Antibody mutants against a recombinase

The antibody Fv covers a recombinase surface where several helices meet a loop bearing acidic, basic and hydrophobic side chains.

The target sequence is: MKGAPVTKAQQAYWSLLCDHVGCIACRADDRLNNWCSVHHIEGRTKPDAHWLVLPLCAPHHQGTGGNVIAVHINKFRFEQRYGAQLELLRQCAEILAAKGFVLPDPVPGILASLPDTRGVTRCEL

The starting heavy and light chains are: VH: QVQLVQSGAEVKKPGASVKVSCKASGYTSTYDAYHWVRQAPGQGLEWMGRIGHRSGLNKYAPRLQDRVTMTRDTSTSTVYMELSSLRSEDTAVYYCARRDFLNINPFDYWGQGTTVTVSS VL: DVVMTQSPLSLPVTLGQPASISCKSSQSLLHQDGNNYLNWFQQRPGQSPRRLIYENSKRASGVPDRFSGSGSGTDFTLKISRVEAEDVGVYYCMQSLQEPRTFGQGTRLEIK

A model of the two together, with the target as the first chain:
Amino acid sequence: MKGAPVTKAQQAYWSLLCDHVGCIACRADDRLNNWCSVHHIEGRTKPDAHWLVLPLCAPHHQGTGGNVIAVHINKFRFEQRYGAQLELLRQCAEILAAKGFVLPDPVPGILASLPDTRGVTRCEL
Amino acid sequence: QVQLVQSGAEVKKPGASVKVSCKASGYTSTYDAYHWVRQAPGQGLEWMGRIGHRSGLNKYAPRLQDRVTMTRDTSTSTVYMELSSLRSEDTAVYYCARRDFLNINPFDYWGQGTTVTVSS
Amino acid sequence: DVVMTQSPLSLPVTLGQPASISCKSSQSLLHQDGNNYLNWFQQRPGQSPRRLIYENSKRASGVPDRFSGSGSGTDFTLKISRVEAEDVGVYYCMQSLQEPRTFGQGTRLEIK
């Protein structure tokens, strides 16, 4: 199974995330870190896969180079610490909008179609 | 608008501990961080550390890390700073301040300050 | 730690005249995103600090336009174009690029 190639618009969006948001987990830990790459929330083969991404540094992404909770090593611990990945995606979009960037056309529609995860499972253990 | 309200003034003896609270209200995010800054009489500002509201992850100034503990209660939007083994040089006004998550801009809102006096 | 050095430490000024405060950092505060993470705070007598300037040159909400920040890298300046009576207090620069967050020593502004 192979995913679609990344478009120029998607590459530009990835650069916005890495350059102006940085690692969203480091940011939640009150650190600025632009040495990051994108993590595909739903993998690379689904529709919109290249829009459903988070900027993460190698330690938070893959567990290399640091003593932190990595999404690929322990997804549940990562989400317990930083929140649901779809909520982090919404936060990335809000950060870019607050900085005056216009989100690429598919992204606002994708965000509008996401359920409100704060009310579903946020306070239950 | 955001408001940070701190607990009241404390008088302590050397060797005791003090715990100061800071309650956030208004338009806040669970991803915001709260920092503690103190100011001894007639002196400048000294950063003590911070805590992320959601994560509970903290970072302390190295000079204080053996004596300071920061915690939070997410249900009441309150963060706490506890300083143990108090000395006379810990006499200061203790402030909490917010770091906004969206703009990552530090200290856009400050608490009113809590005076802690350590005397024999 | 990033050392922040302010000058002057005491600044007497005549009402209506300009004032200028220097802040120097031991390391560059310029981030890859093109911003300088240098902030200015005002502390009026008996009050909590108040943010004046963030990201070197951006005025916080409600701050009069007579306050401006400039500089880059390691050298920064806060300017007040016309000092008012309400400007009396201590001014601090702070770097927010690295932890620990560090402040300058403060500059006491007084009216002659």

Nothing here is assayed: all structures and effects on binding are computed. Numbering runs sequentially along each chain, and antibody residues are marked heavy or light. Each mutant is made from and compared with the template, the best design so far.

1. What affinity change is expected from heavy leucine 57 to valine, arginine 99 to aspartate and leucine 102 to valine? A large decrease. In the template, heavy Arg99 forms a salt bridge with target Asp30, while heavy Leu57 and Leu102 touch target Asp29 and Glu94, respectively. The mutant has no reliable pose. An aspartate may repel target Asp30, and the valines have less reach, but these effects cannot be separated.

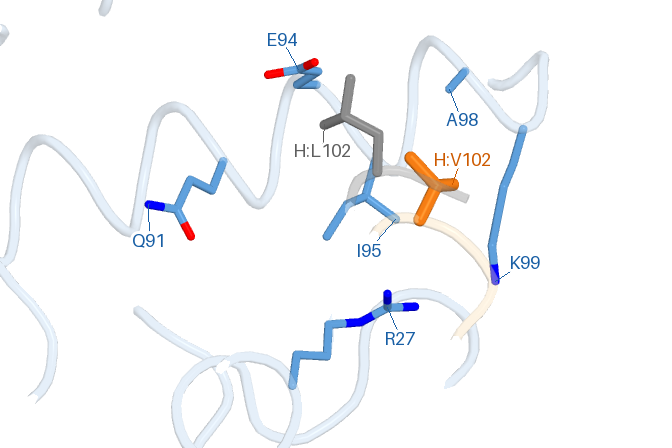
Heavy leucine 102 to valine is shown near target Arg27, Glu94 and Ile95, with the old side chain gray, the new one orange and target residues blue. Throughout, dashed lines are the polar contacts of just the one model drawn; only those that persist from model to model count as bonds in the text.

2. True or false: light tyrosine 37 to isoleucine is predicted to bind less tightly than the template. True, predicted binding weakens. The tyrosine rests against Leu32 in the target loop, and the mutant cannot be placed with confidence. Isoleucine is hydrophobic, but its short, branched side chain may fail to reach a leucine that a ring can cover.

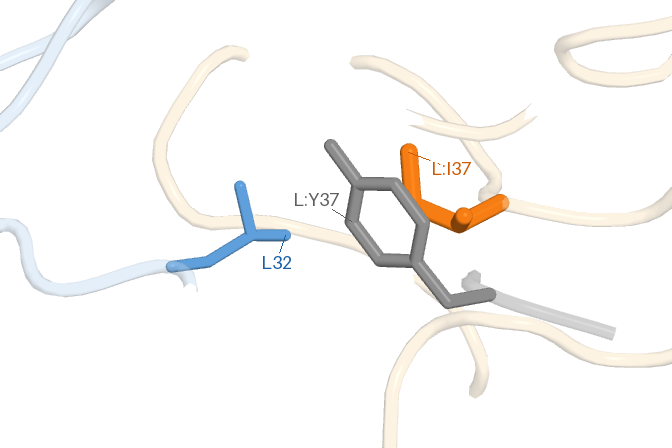
Light tyrosine 37 to isoleucine is shown beside target Leu32.

3. Does heavy isoleucine 104 to phenylalanine impair predicted binding? No, it improves it greatly. From the third heavy binding loop, CDR-H3, the isoleucine touches target Arg27 and Leu32. Phenylalanine keeps these contacts and adds target Asp30 and Arg31, so its broad ring probably fits this stretch more fully. This mutant becomes the template.

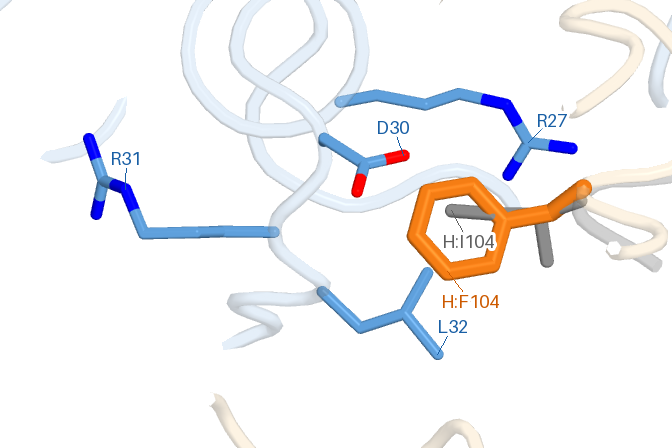
Heavy isoleucine 104 to phenylalanine is shown with target Arg27, Asp30, Arg31 and Leu32.

4. How is affinity expected to change with heavy tyrosine 27 to aspartate, tyrosine 31 to leucine and leucine 102 to phenylalanine? It falls sharply. Heavy Tyr27 has no steady contact, but heavy Tyr31 hydrogen-bonds to the backbone of target Tyr82 and lies against that residue, Leu88 and Gln91. Heavy Leu102 meets target Glu94, Ile95 and Ala98. With no dependable mutant pose, a lost hydroxyl and crowding against the helix remain only possible causes.

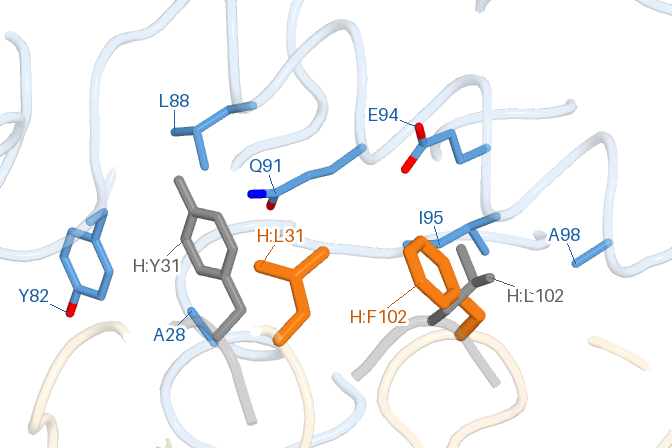
Heavy tyrosine 31 to leucine and leucine 102 to phenylalanine are shown with target Tyr82, Gln91 and Ile95.

5. True or false: heavy serine 29 to tyrosine with leucine 57 to glutamate weakens modelled binding. True, it does. The new tyrosine hydrogen-bonds to target Gln91 and Glu94, where serine had no steady partner. Heavy Leu57 touched target Arg81; the glutamate forms salt bridges with target Arg31 and Arg81 but sits near the like charge of Asp29. Heavy Tyr27 gains contact with target Arg122, and heavy Leu102 loses target Glu94. Repulsion and the cost of burying a charge may outweigh the new bonds.

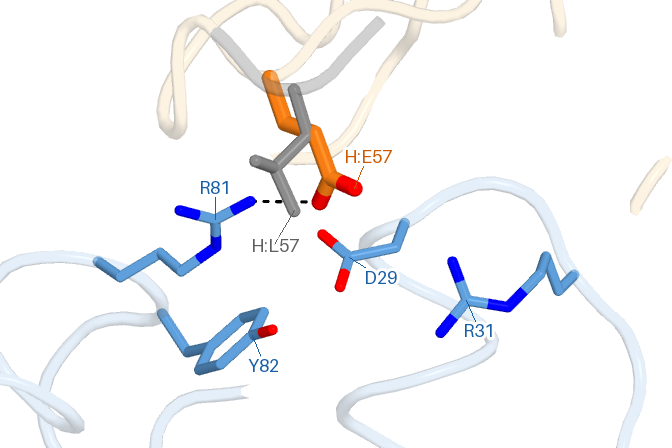
Heavy leucine 57 to glutamate is shown among target Asp29, Arg31 and Arg81.

6. Do heavy tyrosine 27 to tryptophan, tyrosine 31 to tryptophan and serine 55 to tyrosine impair binding? Yes, severely, by prediction. In the template, heavy Tyr31 bonds to the backbone of target Tyr82, heavy Ser55 touches target Arg81, and heavy Tyr27 lacks a steady partner. Every replacement is larger, so crowding is plausible, though no trustworthy pose is available to show it.

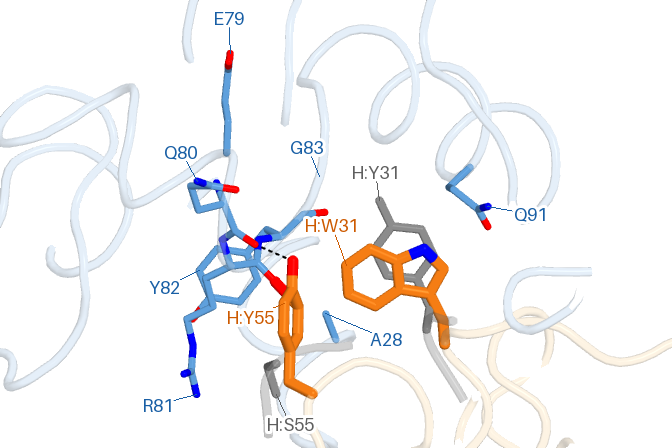
Heavy tyrosine 31 to tryptophan and serine 55 to tyrosine are shown with target Arg81, Tyr82 and Gln91.

7. What is the expected affinity change for heavy serine 29 to lysine, heavy arginine 99 to glycine and light arginine 101 to lysine? A large decrease. Both arginines form salt bridges with target Asp30, whereas heavy Ser29 makes no lasting contact. The mutant's placement is uncertain. Altering both partners of that aspartate may leave it poorly satisfied, and glycine may also loosen CDR-H3.

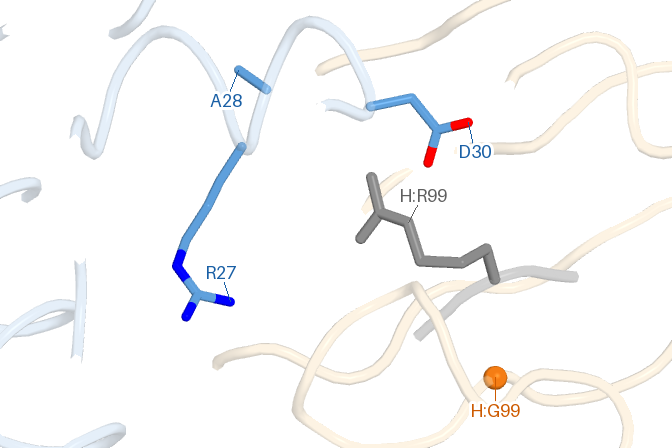
Heavy arginine 99 to glycine is shown with target Arg27, Ala28 and Asp30.

8. True or false: heavy serine 55 to proline with arginine 99 to asparagine binds less tightly than the template. False; it is predicted to bind far more tightly. Heavy Asn99 hydrogen-bonds to target Asp30, replacing the arginine's salt bridge there and its bond to the backbone of target Arg27. Heavy Pro55 gives up the serine's contact with target Arg81 and only grazes Glu124. The pose shifts: heavy Tyr31 leaves target Tyr82 and Leu88 and bonds to Glu87, while heavy Arg50 bonds to the backbone of target Ala28. A compact polar residue may permit better seating, but neither mutation can be credited alone. Both enter the template.

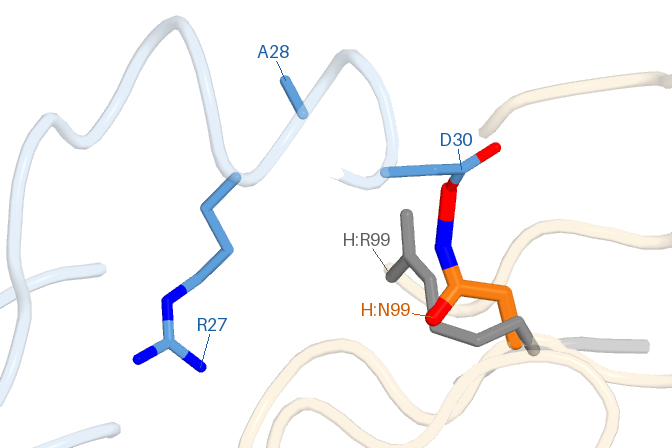
Heavy arginine 99 to asparagine is shown with target Arg27, Ala28 and Asp30.

9. Does heavy phenylalanine 101 to lysine with light tyrosine 37 to phenylalanine impair binding? Yes, predicted binding is badly impaired. Heavy Phe101 lies against target Arg27, Ala28, Gln91 and Ile95. In a shifted pose, the lysine keeps the backbone bond to target Arg27 but turns to form a salt bridge with Asp30. Light Phe37 rests on target Leu32, which the tyrosine only brushed. Lost packing at heavy position 101 seems the likelier cause.

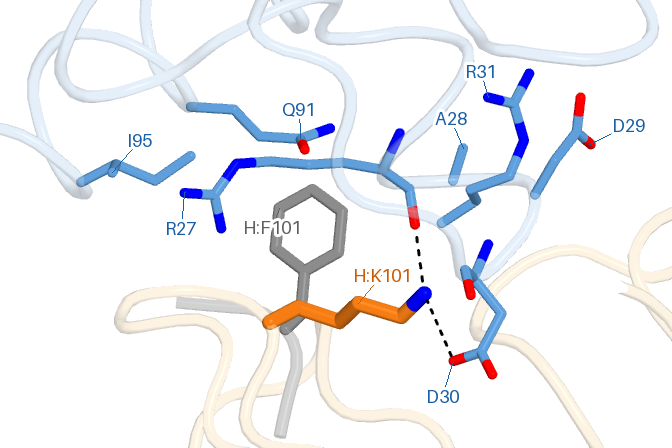
Heavy phenylalanine 101 to lysine is shown with target Arg27, Asp30, Gln91 and Ile95.

10. What affinity change is expected from heavy phenylalanine 101 to serine? A large decrease. The backbone bond to target Arg27 survives, but the ring's packing across the helices disappears. Heavy Arg50 and Arg54 also lose their bonds to the target backbone at Ala28 and Glu79. This lone mutation isolates the side chain and suggests that the site needs a large nonpolar surface.

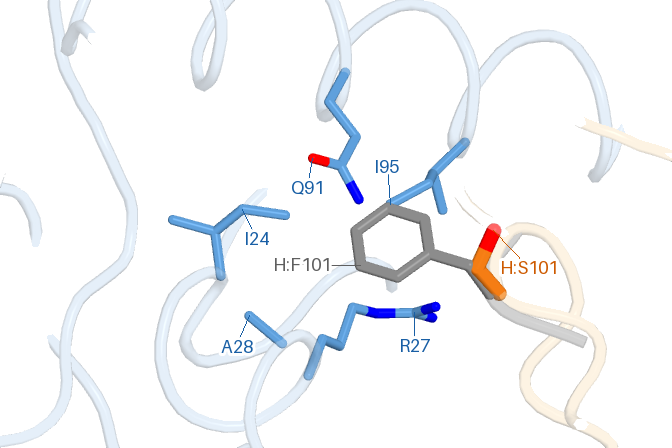
Heavy phenylalanine 101 to serine is shown with target Arg27, Ala28, Gln91 and Ile95.

11. True or false: light glutamine 32 to asparagine with asparagine 35 to arginine loosens binding. False; predicted binding is roughly equal. Light Gln32 skims target Pro59 and Gly65, and light Asn35 skims target Leu32. In the mutant, light Asn32 meets target Trp35, while light Arg35 lies along target Leu32 and hydrogen-bonds to Asn34. Losses elsewhere, including the salt bridge from heavy Arg50 to target Asp30, may offset these gains. The template stays.

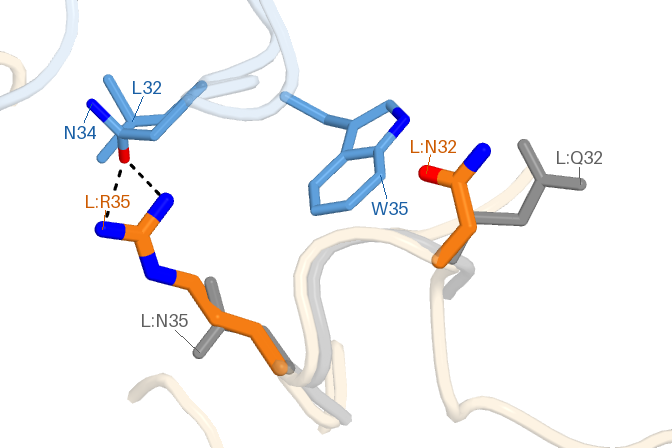
Light glutamine 32 to asparagine and asparagine 35 to arginine are shown near target Leu32, Asn34 and Trp35, with the old binder overlaid on the new pose.

12. Does light asparagine 56 to alanine impair binding? No, modelled binding is left about intact. Neither side chain at this CDR-L2 position steadily touches the target, which probably explains why the amide is dispensable. The mutation is not kept.

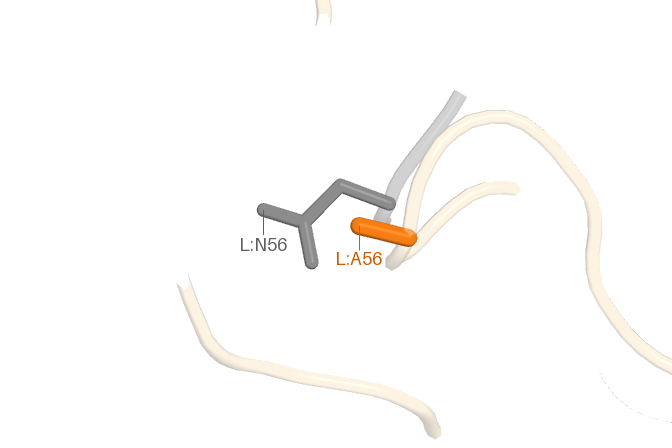
Light asparagine 56 to alanine is shown with no target residue near enough to draw.

13. What is the expected affinity change for heavy arginine 50 to asparagine with light tyrosine 37 to tryptophan? None to speak of. Heavy Arg50 forms salt bridges with target Asp29 and Asp30 but lies near the positive Arg81; asparagine makes no steady contact. Light Trp37 presses on target Arg31 and Leu32, which tyrosine only brushed. Better packing and relief of repulsion may balance the lost bridges. The template is unchanged.

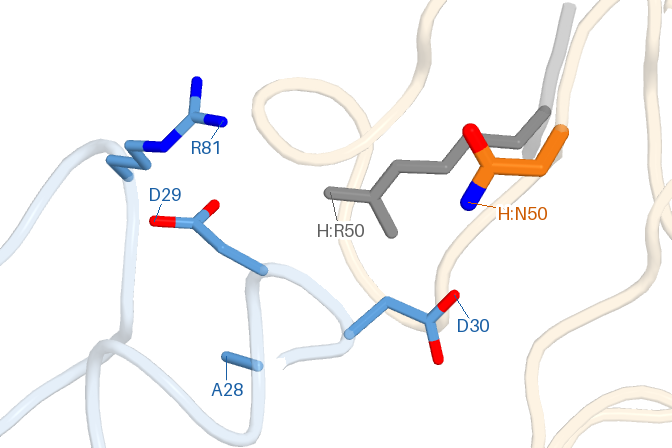
Heavy arginine 50 to asparagine is shown with target Asp29, Asp30 and Arg81.

14. True or false: the mutant with heavy arginine 50 to lysine, heavy glycine 56 to serine and light tyrosine 54 to serine binds less tightly. False; it is predicted to bind more tightly. Heavy Lys50 keeps the salt bridge to target Asp30, gives up Ala28 and Asp29, and avoids the like charge of Arg81. Heavy Ser56 retains glycine's backbone bond to target Arg81, adding packing and a bond to that residue's backbone. Light position 54, in the framework, has no steady contact either way. A better fit around target Arg81 may explain the gain, though no mutation is isolated. All three are carried forward.

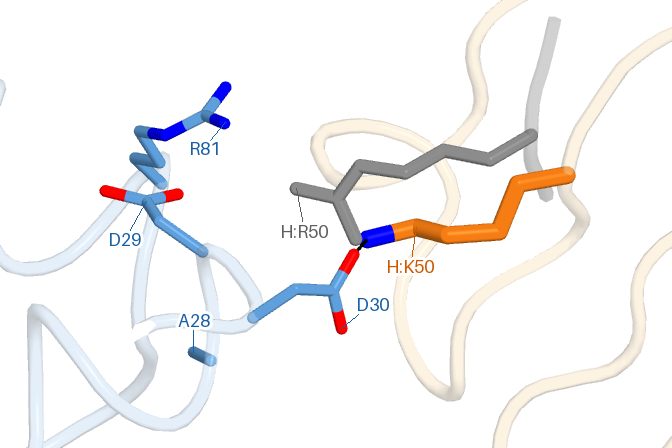
Heavy arginine 50 to lysine is shown with target Asp29, Asp30 and Arg81.

15. Does heavy phenylalanine 104 to tyrosine impair binding? No, predicted binding is about the same. Both rings cover target Arg27, Asp30, Arg31 and Leu32. Tyrosine adds a hydrogen bond to the backbone of target Asp30, which may merely repay the cost of removing water from its hydroxyl. Phenylalanine stays.

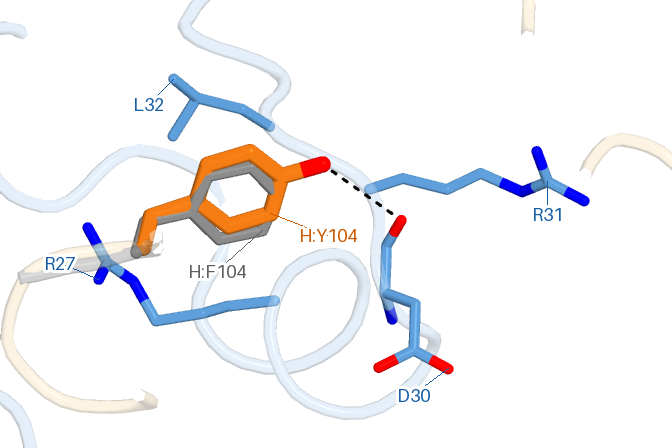
Heavy phenylalanine 104 to tyrosine is shown with target Arg27, Asp30, Arg31 and Leu32.

Mutant 14 ranks highest, with predicted binding far better than the start. It carries heavy Lys50, Pro55, Ser56, Asn99 and Phe104, plus light Ser54.

Its sequence is: VH: QVQLVQSGAEVKKPGASVKVSCKASGYTSTYDAYHWVRQAPGQGLEWMGKIGHRPSLNKYAPRLQDRVTMTRDTSTSTVYMELSSLRSEDTAVYYCARNDFLNFNPFDYWGQGTTVTVSS VL: DVVMTQSPLSLPVTLGQPASISCKSSQSLLHQDGNNYLNWFQQRPGQSPRRLISENSKRASGVPDRFSGSGSGTDFTLKISRVEAEDVGVYYCMQSLQEPRTFGQGTRLEIK

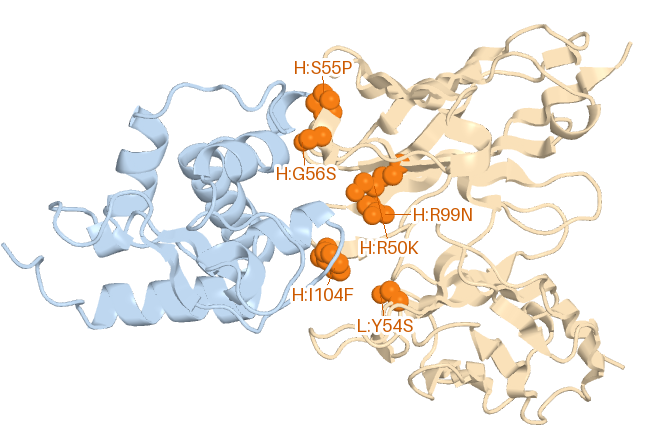
The final complex is shown with the target pale blue, the binder pale orange and side chains that differ from the start as orange spheres.

Against this target, the predictions most clearly favor aromatic rings in CDR-H3: phenylalanine at heavy 101 against target Arg27 and Gln91, and phenylalanine or tyrosine at heavy 104 over target Asp30 to Leu32. They also favor a ring at light 37 beside that loop. Heavy Tyr31 and Leu102 cover the neighboring helix, although they are only varied in combination.

Around target Asp30, the favored design pairs positive heavy Lys50 and light Arg101 with neutral heavy Asn99, while heavy Ser56 and Leu57 meet target Arg81. The predictions disfavor a small polar residue at heavy 101 and isoleucine at light 37. Less certainly, they disfavor lysine at heavy 101, acids near target Asp29 and Asp30, and extra bulk at heavy 31 and 55. An added hydrogen bond or salt bridge does not by itself ensure better predicted binding.